The target was phosphoribosylpyrophosphate synthetase from Fulvivirga.

Target sequence: MAIHNLKPMSEVMEDLKNEGYATDFNFRNNELHNDDNGKVFKPAEVTVKEEYRFEGETNPGDSNILYVIETTSGDKGILINAYGADADVDLEEFLKGAQHEDHEYKS

Starting nanobody, numbered sequentially along the chain: EVQLVESGGGLVQPGGSLRLSCAASGRSIILLIMAWYRQAPGKGRELVAGISLLGSTKYADSVKGRFTISRDNAKNTLYLQMNSLRPEDTAVYYCAAQDAGKYNGGISDEDAYQYWGQGTLVTVSS

This is the structural model for those sequences.
């Protein structure tokens, strides 16, 4: 059973920032980048802690998946991918190679 | 499609201030990396200031301490507050944006910006 996110995306982002997930990760050249410190990560160095799915209410192009990420170097942050027709398929392939935390289902 | 519309340019004396606005439509700005670029006559475009998804900012050395980039998510609008203006700040100022999930080049990568406004002219002159 998928867990639906009931909070607005802006609120989720602020909560994550307050929990220490303050890095805006960028995906380019098939690598994950932290542009604040210049570090670059391969999939094996990346752990996806959570995924949040948001549906675009006003703009269809606002639908996205927010990934909560920790790296082996201890960097904590977020990464956003478009959802549906605008999805970055190279990023999805990159994340298949990353570590994913198991989650207990909570209803 | 994402559209960006700048406003707030004009003629101002040296030492004066202006605030530029960039109204975005077609996409929530929380999903955009955004920046202000400027182009003086006969020069290439240069980064002035940029802001990341979580609000981290970068500034060109020539404007640091004088200009402030900010955004208002509720108004879907990016701002550039320009203080202590100098004649060398004279340029057309452009709002630019890149999608978080598709063309992630970081704030400083001009070629990664997919969406550009038409520009607003700032003239700093006596």
């Amino acid at each position: 059973m998928a867990i639906h996110n009931l909070k607005p995306m802006s609120e989720v982002m602020e909560d994550l920032k307050n929990e220490g997930y303050a890095t805006d990760f960028n995906f380019r050249n098939n690598e994950l980048h932290n542009d604040d410190n210049g570090k670059v990560f391969k999939p094996a160095e990346v752990t996806v802690k959570e995924e949040y799915r948001f549906e675009g209410e006003t703009n269809p192009g606002d639908s996205n998946i927010l990934y909560v990420i920790e790296t082996t170097s201890g960097d904590k942050g977020i990464l956003i991918n478009a959802y549906g027709a605008d999805a970055d398929v190279d990023l999805e392939e990159f994340l298949k190679g990353a570590q994913h935390e198991d989650h207990e289902y909570k209803s | 499609e994402v559209q960006l519309v700048e406003s707030g340019g004009g003629l101002v004396q040296p030492g004066g201030s202006l605030r530029l606005s960039c109204a975005a439509s077609g996409r929530s700005i929380i999903l955009l990396i955004m920046a202000w670029y400027r182009q003086a006559p006969g020069k290439g475009r240069e980064l002035v200031a940029g802001i990341s998804l979580l609000g981290s900012t970068k500034y060109a050395d020539s404007v640091k301490g004088r200009f402030t980039i900010s955004r208002d998510n509720a108004k879907n609008t990016l701002y550039l507050q320009m203080n202590s203006l100098r004649p060398e700040d004279t340029a057309v100022y452009y709002c630019a944006a890149q999608d978080a999930g598709k063309y992630n080049g970081g704030i400083s990568d001009e070629d990664a910006y997919q969406y550009w406004g038409q520009g607003t002219l700032v003239t700093v002159s006596s």

All structures and effects on binding described here were computed rather than measured.

The first step was G26→Q in the binder's CDR1, where glycine had only grazed target N59. Predicted affinity was essentially unchanged, and the starting design remained the incumbent. Glutamine engaged N59 no more closely, so the longer side chain apparently added little.

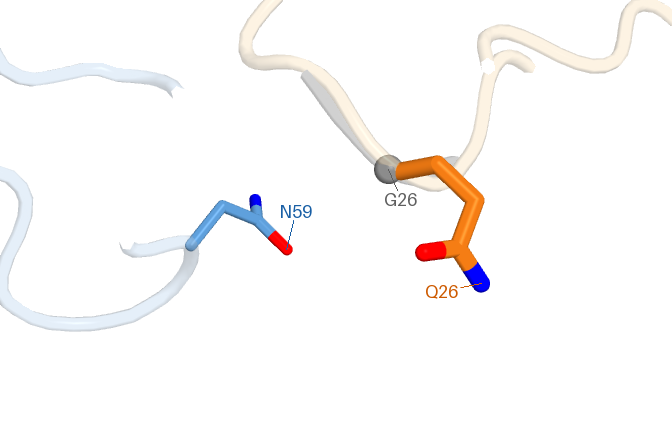
G26→Q beside target N59, with the old side chain in gray, the new one in orange and target residues in blue. Throughout, dashed lines are the polar contacts of just the one model drawn; the text counts only contacts that most of the models share.

Next came S28→F/N104→I. The backbone of S28 in CDR1 had hydrogen-bonded to target D62, and N104 in CDR3 had rested against target N26. The pair ranked far worse and was dropped. The binder could no longer be placed reliably on the target, leaving no contacts to interpret. Hydrophobic side chains may have suited these polar partners poorly, but neither edit could be blamed alone.

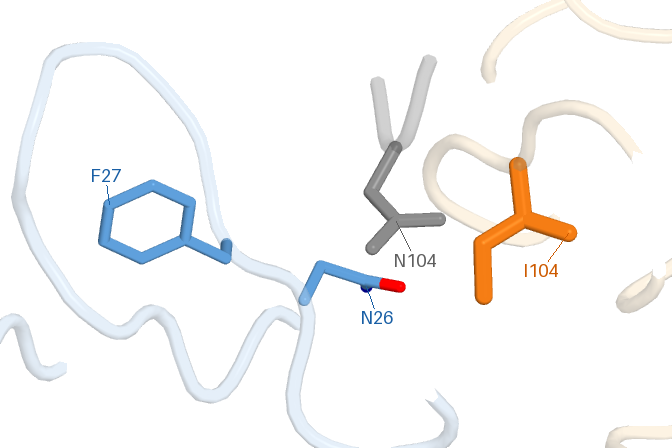
N104→I with target N26 and F27.

K102→R replaced a CDR3 lysine that had brushed target D86 and D88. The edit was predicted to be tolerated, without benefit, and was not kept. Arginine made only a glancing contact with D88, suggesting that neither basic side chain was well placed to pair with these acids.

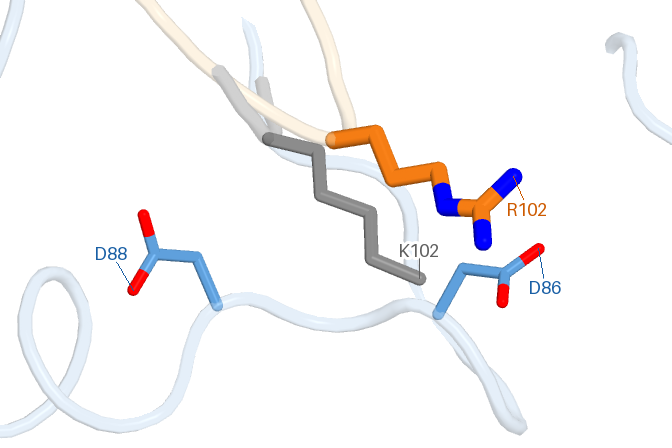
K102→R with target D86 and D88.

In CDR2, L53→I altered a leucine that had lain against target D24 and I80. The variant ranked about level with the incumbent, so leucine stayed. Isoleucine retained both contacts, reached target M13 and made a backbone hydrogen bond to D24. The extra contacts brought no evident gain, and either aliphatic shape seemed to fit.

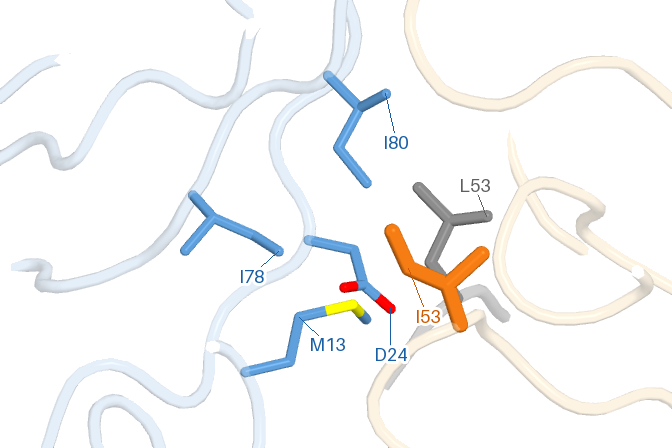
L53→I among target M13, D24, I78 and I80.

N104→T/E110→I changed two CDR3 residues: N104 had leaned on target N26, while E110 had no lasting target contact. Predicted affinity increased, and this design became the incumbent. T104 hydrogen-bonded to N26, whereas I110 still had no steady partner. Elsewhere, the backbone of binder G26 bonded to target N59 and binder Y103 met target R28, although binder I30 left target S10. A well-placed threonine hydroxyl was a plausible cause, but removing a negative charge from a binder facing an acidic site could also have helped.

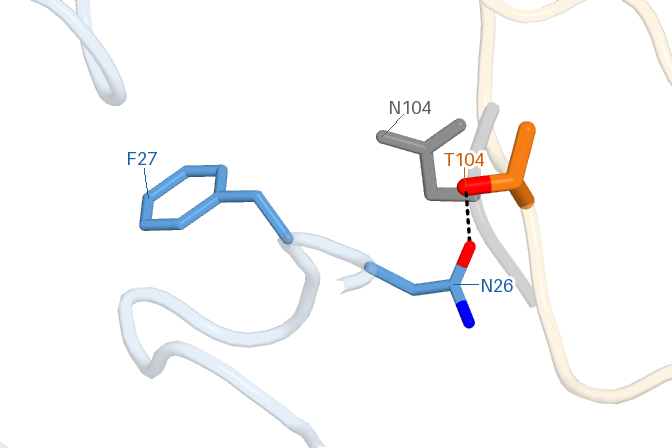
N104→T with target N26 and F27.

D99→A removed a CDR3 carboxylate that had made no sustained contact with the target. The result was a better predicted binder and was carried forward. Alanine made no steady contact either. Binder G26 lost its bond to target N59, binder R27 its salt bridge to target D62, and binder L31 its contact with target N64, so the contacts did not explain the gain. Less repulsion from the acidic target surface, or a change in the loop's preferred shape, might have been responsible.

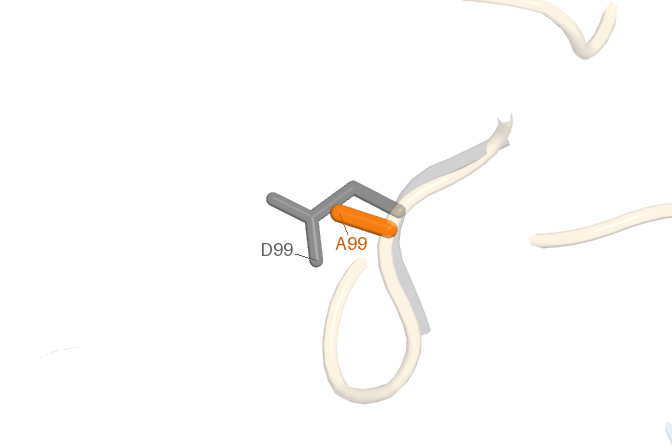
D99→A, with no target residue near enough to be drawn.

The following step was L53→F/Y103→F. In the incumbent, the L53 backbone bonded to target D24 and Y103 lay against target R28. This combination ranked worse and was set aside. F53 touched target I80 in place of the D24 bond, and F103 had no stable partner. Binder T104 and G106 lost their hold on target N26 and D35, respectively. New contacts from binder L31 to target N64 and from binder K102 to target D86 and D88 apparently did not compensate. Either edit could have shifted CDR3.

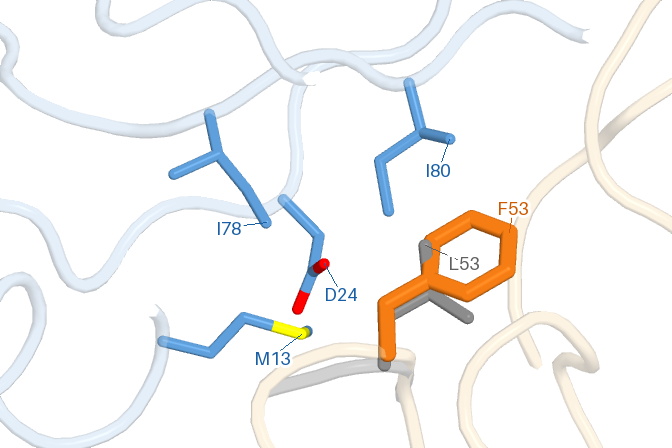
L53→F among target M13, D24, I78 and I80.

R27→G/S52→T involved a CDR1 arginine that had pressed against target G61 and bonded to its backbone, and a CDR2 serine that had touched and hydrogen-bonded to target D24. Predicted affinity decreased sharply, and the incumbent stood. T52 preserved the D24 interactions, but G27 had no steady contact. Binder S28 and L31 also let go of target D62, as did binder Y103 of target R28. This pattern pointed to the loss of an arginine anchor for CDR1, though a cost from threonine was not excluded.

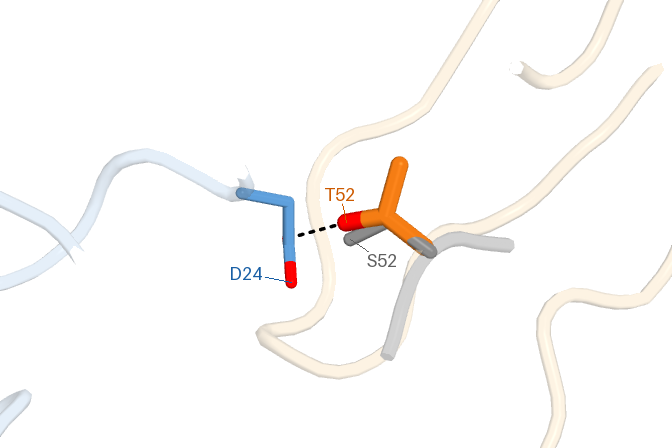
S52→T beside target D24.

In L31→F/L53→I, the CDR1 leucine had nestled among target M9, D62 and I80, and L53 had supplied its backbone bond to target D24. The variant was a much poorer predicted binder and was discarded. F31 kept M9 and D62 but traded I80 for target N64. I53 touched target M13 and I80 without the D24 bond, and binder R27 gained a salt bridge to target D86. Since L53→I alone had been neutral, albeit in the starting design, an ill-fitting ring at position 31 was the likelier cause.

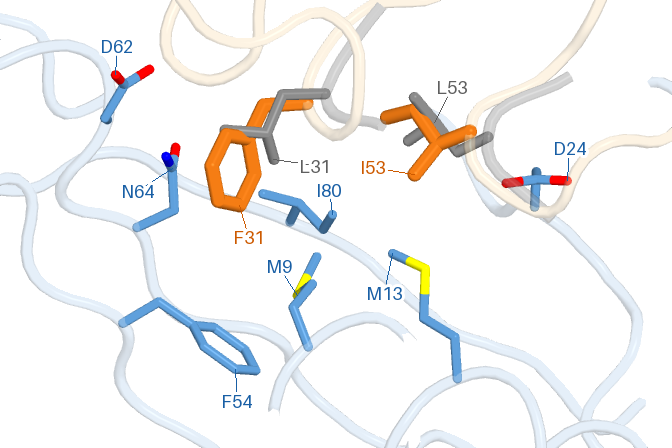
L31→F/L53→I among target M9, M13, D24, D62, N64 and I80.

S52→N/L54→Y changed two CDR2 residues around target D24. S52 had touched and bonded to that acid, while L54 had contacted target M13, K17, A22, T23, D24 and I78, with backbone bonds to K17 and D24. The edits were predicted to be very damaging and were not retained. N52 still bonded to D24 but no longer packed against it. Y54 bonded to the backbones of T23 and I78, yet lost the packing with M13 and K17 and the bond to D24. The new polar bonds probably could not replace the close fit of the smaller pair.

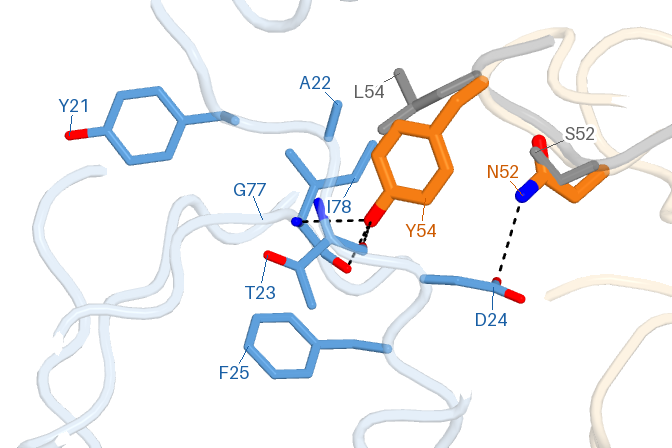
S52→N/L54→Y with target Y21 through F25, G77 and I78.

S28→N was then tried at the serine whose backbone bonded to target D62. The ranking hardly moved, and serine was retained. Asparagine made the same bond, as might be expected of an interaction that used the binder's main chain.

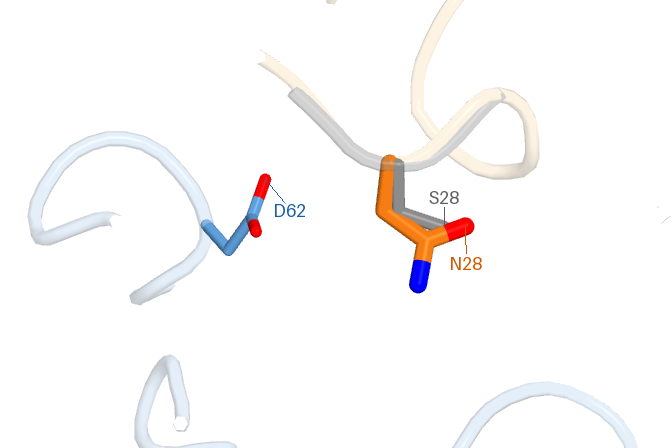
S28→N beside target D62.

G101→I/G106→Q gave side chains to two CDR3 glycines. G101 had skimmed target I80, N81, A82 and D86, and the G106 backbone had bonded to target D35. Predicted affinity decreased, so both glycines stayed. I101 settled against I80, N81 and A82, while Q106 touched D35 without the bond. Binder R27 lost its bond to target G61, and binder A100 and Y103 parted from target I80 and R28, respectively. The added bulk seemed to gain local contact by displacing other parts of the interface.

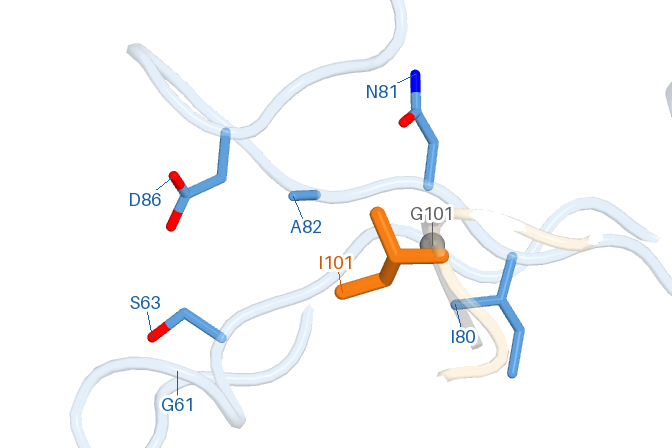
G101→I near target G61, S63, I80, N81, A82 and D86.

S28→T/G101→L revisited the serine bonded to target D62 and the glycine lying lightly over target I80 to A82. This design ranked far below the incumbent and went no further. T28 kept the backbone bond and added packing against D62, and L101 contacted I80, N81 and A82. These contacts did not account for the decline. Crowding or backbone strain at position 101 was possible, but so was a penalty from the branched threonine.

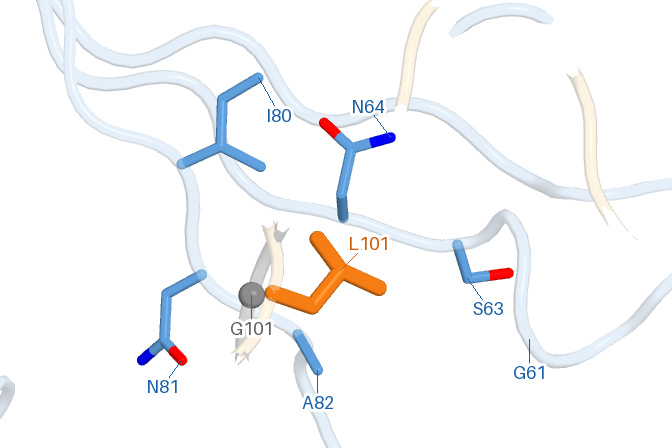
G101→L near target G61, S63, N64, I80, N81 and A82.

Y103→R exchanged the CDR3 tyrosine that had rested on target R28. The edit was predicted to be advantageous and entered the incumbent. Arginine also lay against R28, despite their like charges, and binder T104 gained a main-chain hydrogen bond with the backbone of target F27. The flexible side chain may have let the loop sit closer. Its charge may also have suited nearby target D88 and D90, although no salt bridge appeared.

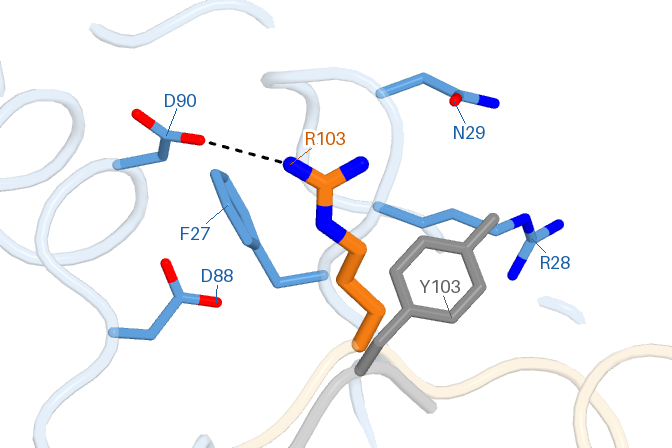
Y103→R with target F27, R28, N29, D88 and D90.

Further along CDR3, G105→T replaced a glycine whose backbone had bonded to target N26. Predicted affinity decreased steeply, and the edit was rejected. Threonine touched target R28, but the N26 bond was gone. Binder T104 lost its packing with N26 and its backbone bond with target F27, and binder G101 lost the backbone bond it had by then formed with target I80. Glycine probably allowed a close approach or loop shape that threonine could not.

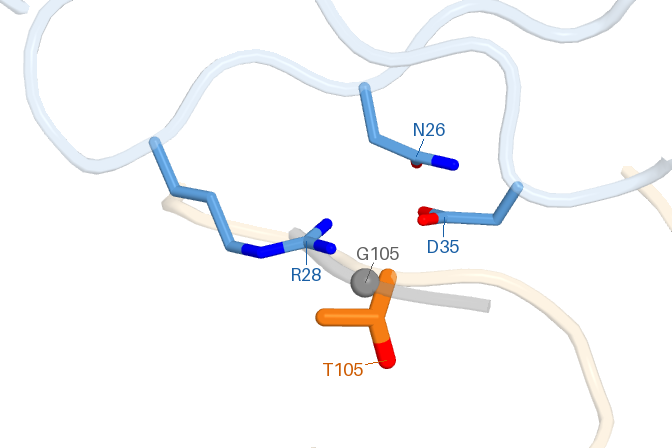
G105→T with target N26, R28 and D35.

G101→Y/G105→Q altered both of those glycines, whose backbones had bonded to target I80 and N26, respectively. A far poorer predicted binder resulted, leaving the incumbent in place. Y101 lay against target I80, N81 and A82, Q105 only brushed target N26, R28 and D35, and both backbone bonds disappeared. Binder S52 and L54 also lost their bonds to target D24, which instead touched binder L53 and formed a salt bridge with binder R103. Larger residues in CDR3 thus appeared to disturb CDR2 as well.

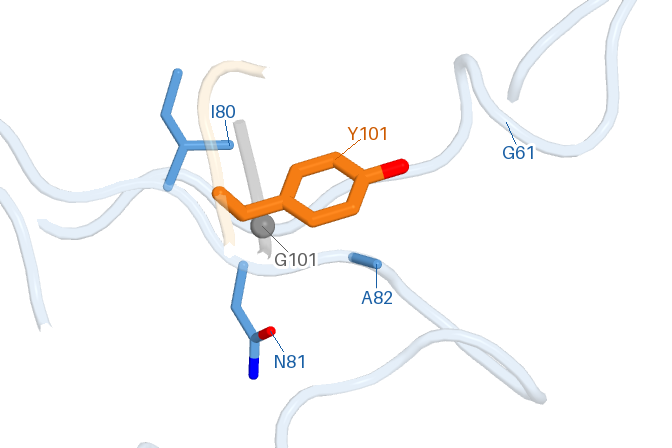
G101→Y near target G61, I80, N81 and A82.

R27→H shortened the CDR1 residue that had contacted target G61 and bonded to its backbone. The variant ranked much worse, and arginine was kept. Histidine merely grazed target D62. Binder L31 left target I80 and binder T104 lost its backbone bond to target R28, although binder G101 gained one with target A82. Histidine likely lacked the reach to bond to G61 and, being mostly neutral, the charge to complement D62.

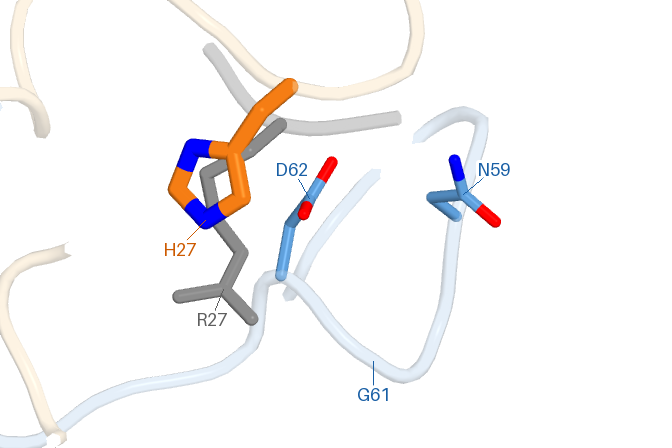
R27→H with target N59, G61 and D62.

T104→D put a carboxylate where threonine had touched and hydrogen-bonded to target N26 while making backbone bonds to target F27 and R28. It was predicted to be severely damaging and was not adopted. Aspartate retained only a faint contact with R28. Binder R103 bonded to N26 and the backbone of target D24, while binder S52 and L54 lost their bonds to D24. The cost of burying a charge near an acidic surface plausibly drove the rearrangement.

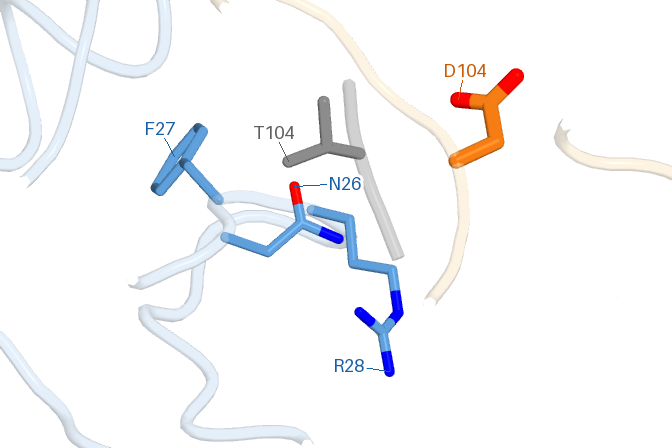
T104→D with target N26, F27 and R28.

The best design overall carried D99→A/Y103→R/N104→T/E110→I. It ranked far better than the starting nanobody, and its interface was predicted with confidence.

Final sequence: EVQLVESGGGLVQPGGSLRLSCAASGRSIILLIMAWYRQAPGKGRELVAGISLLGSTKYADSVKGRFTISRDNAKNTLYLQMNSLRPEDTAVYYCAAQAAGKRTGGISDIDAYQYWGQGTLVTVSS

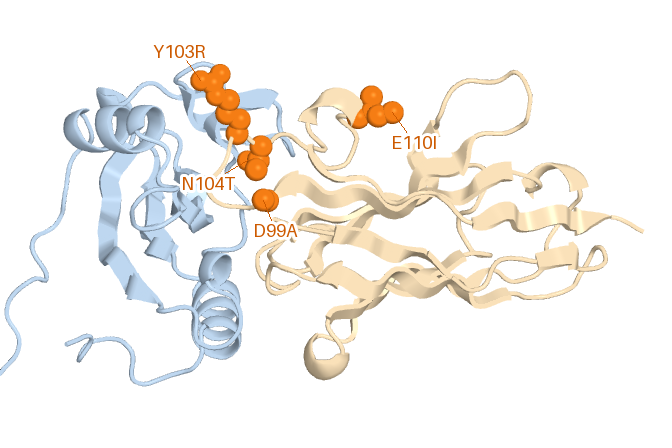
The final complex, with the target in pale blue, the binder in pale orange and the side chains that differ from the start as orange spheres.

The predictions favored a binder that preserved its CDR1 and CDR2 contacts while laying the CDR3 backbone closely against the target. In CDR1, that meant arginine at 27 to reach target G61, with aliphatic I30 and L31 against target M9 and L31 also against target D62 and I80. Binder position 28 bonded to D62 through its backbone and accepted serine or asparagine. In CDR2, the preferred arrangement was a small hydroxyl at 52 for target D24, leucine at 53 (or isoleucine, at least in the starting design), and leucine at 54 against target M13, A22 and I78.

In CDR3, the predictions favored alanine at 100 against target I80, arginine over tyrosine at 103, and threonine at 104 along target N26 to R28. Glycines at binder positions 101, 105 and 106 supplied backbone bonds to target I80, N26 and D35, respectively, although only 105 was edited alone. Every accepted step made the binder's net charge more positive, which was consistent with an acidic site, but the edit at 110 was never isolated. The changes to avoid on this evidence were shortening R27, placing an acid at 104, enlarging the CDR3 glycines and, judging from paired edits, introducing aromatic rings at 28, 31, 53 or 54. Added side-chain contact repeatedly failed to raise predicted affinity when existing backbone hydrogen bonds were lost.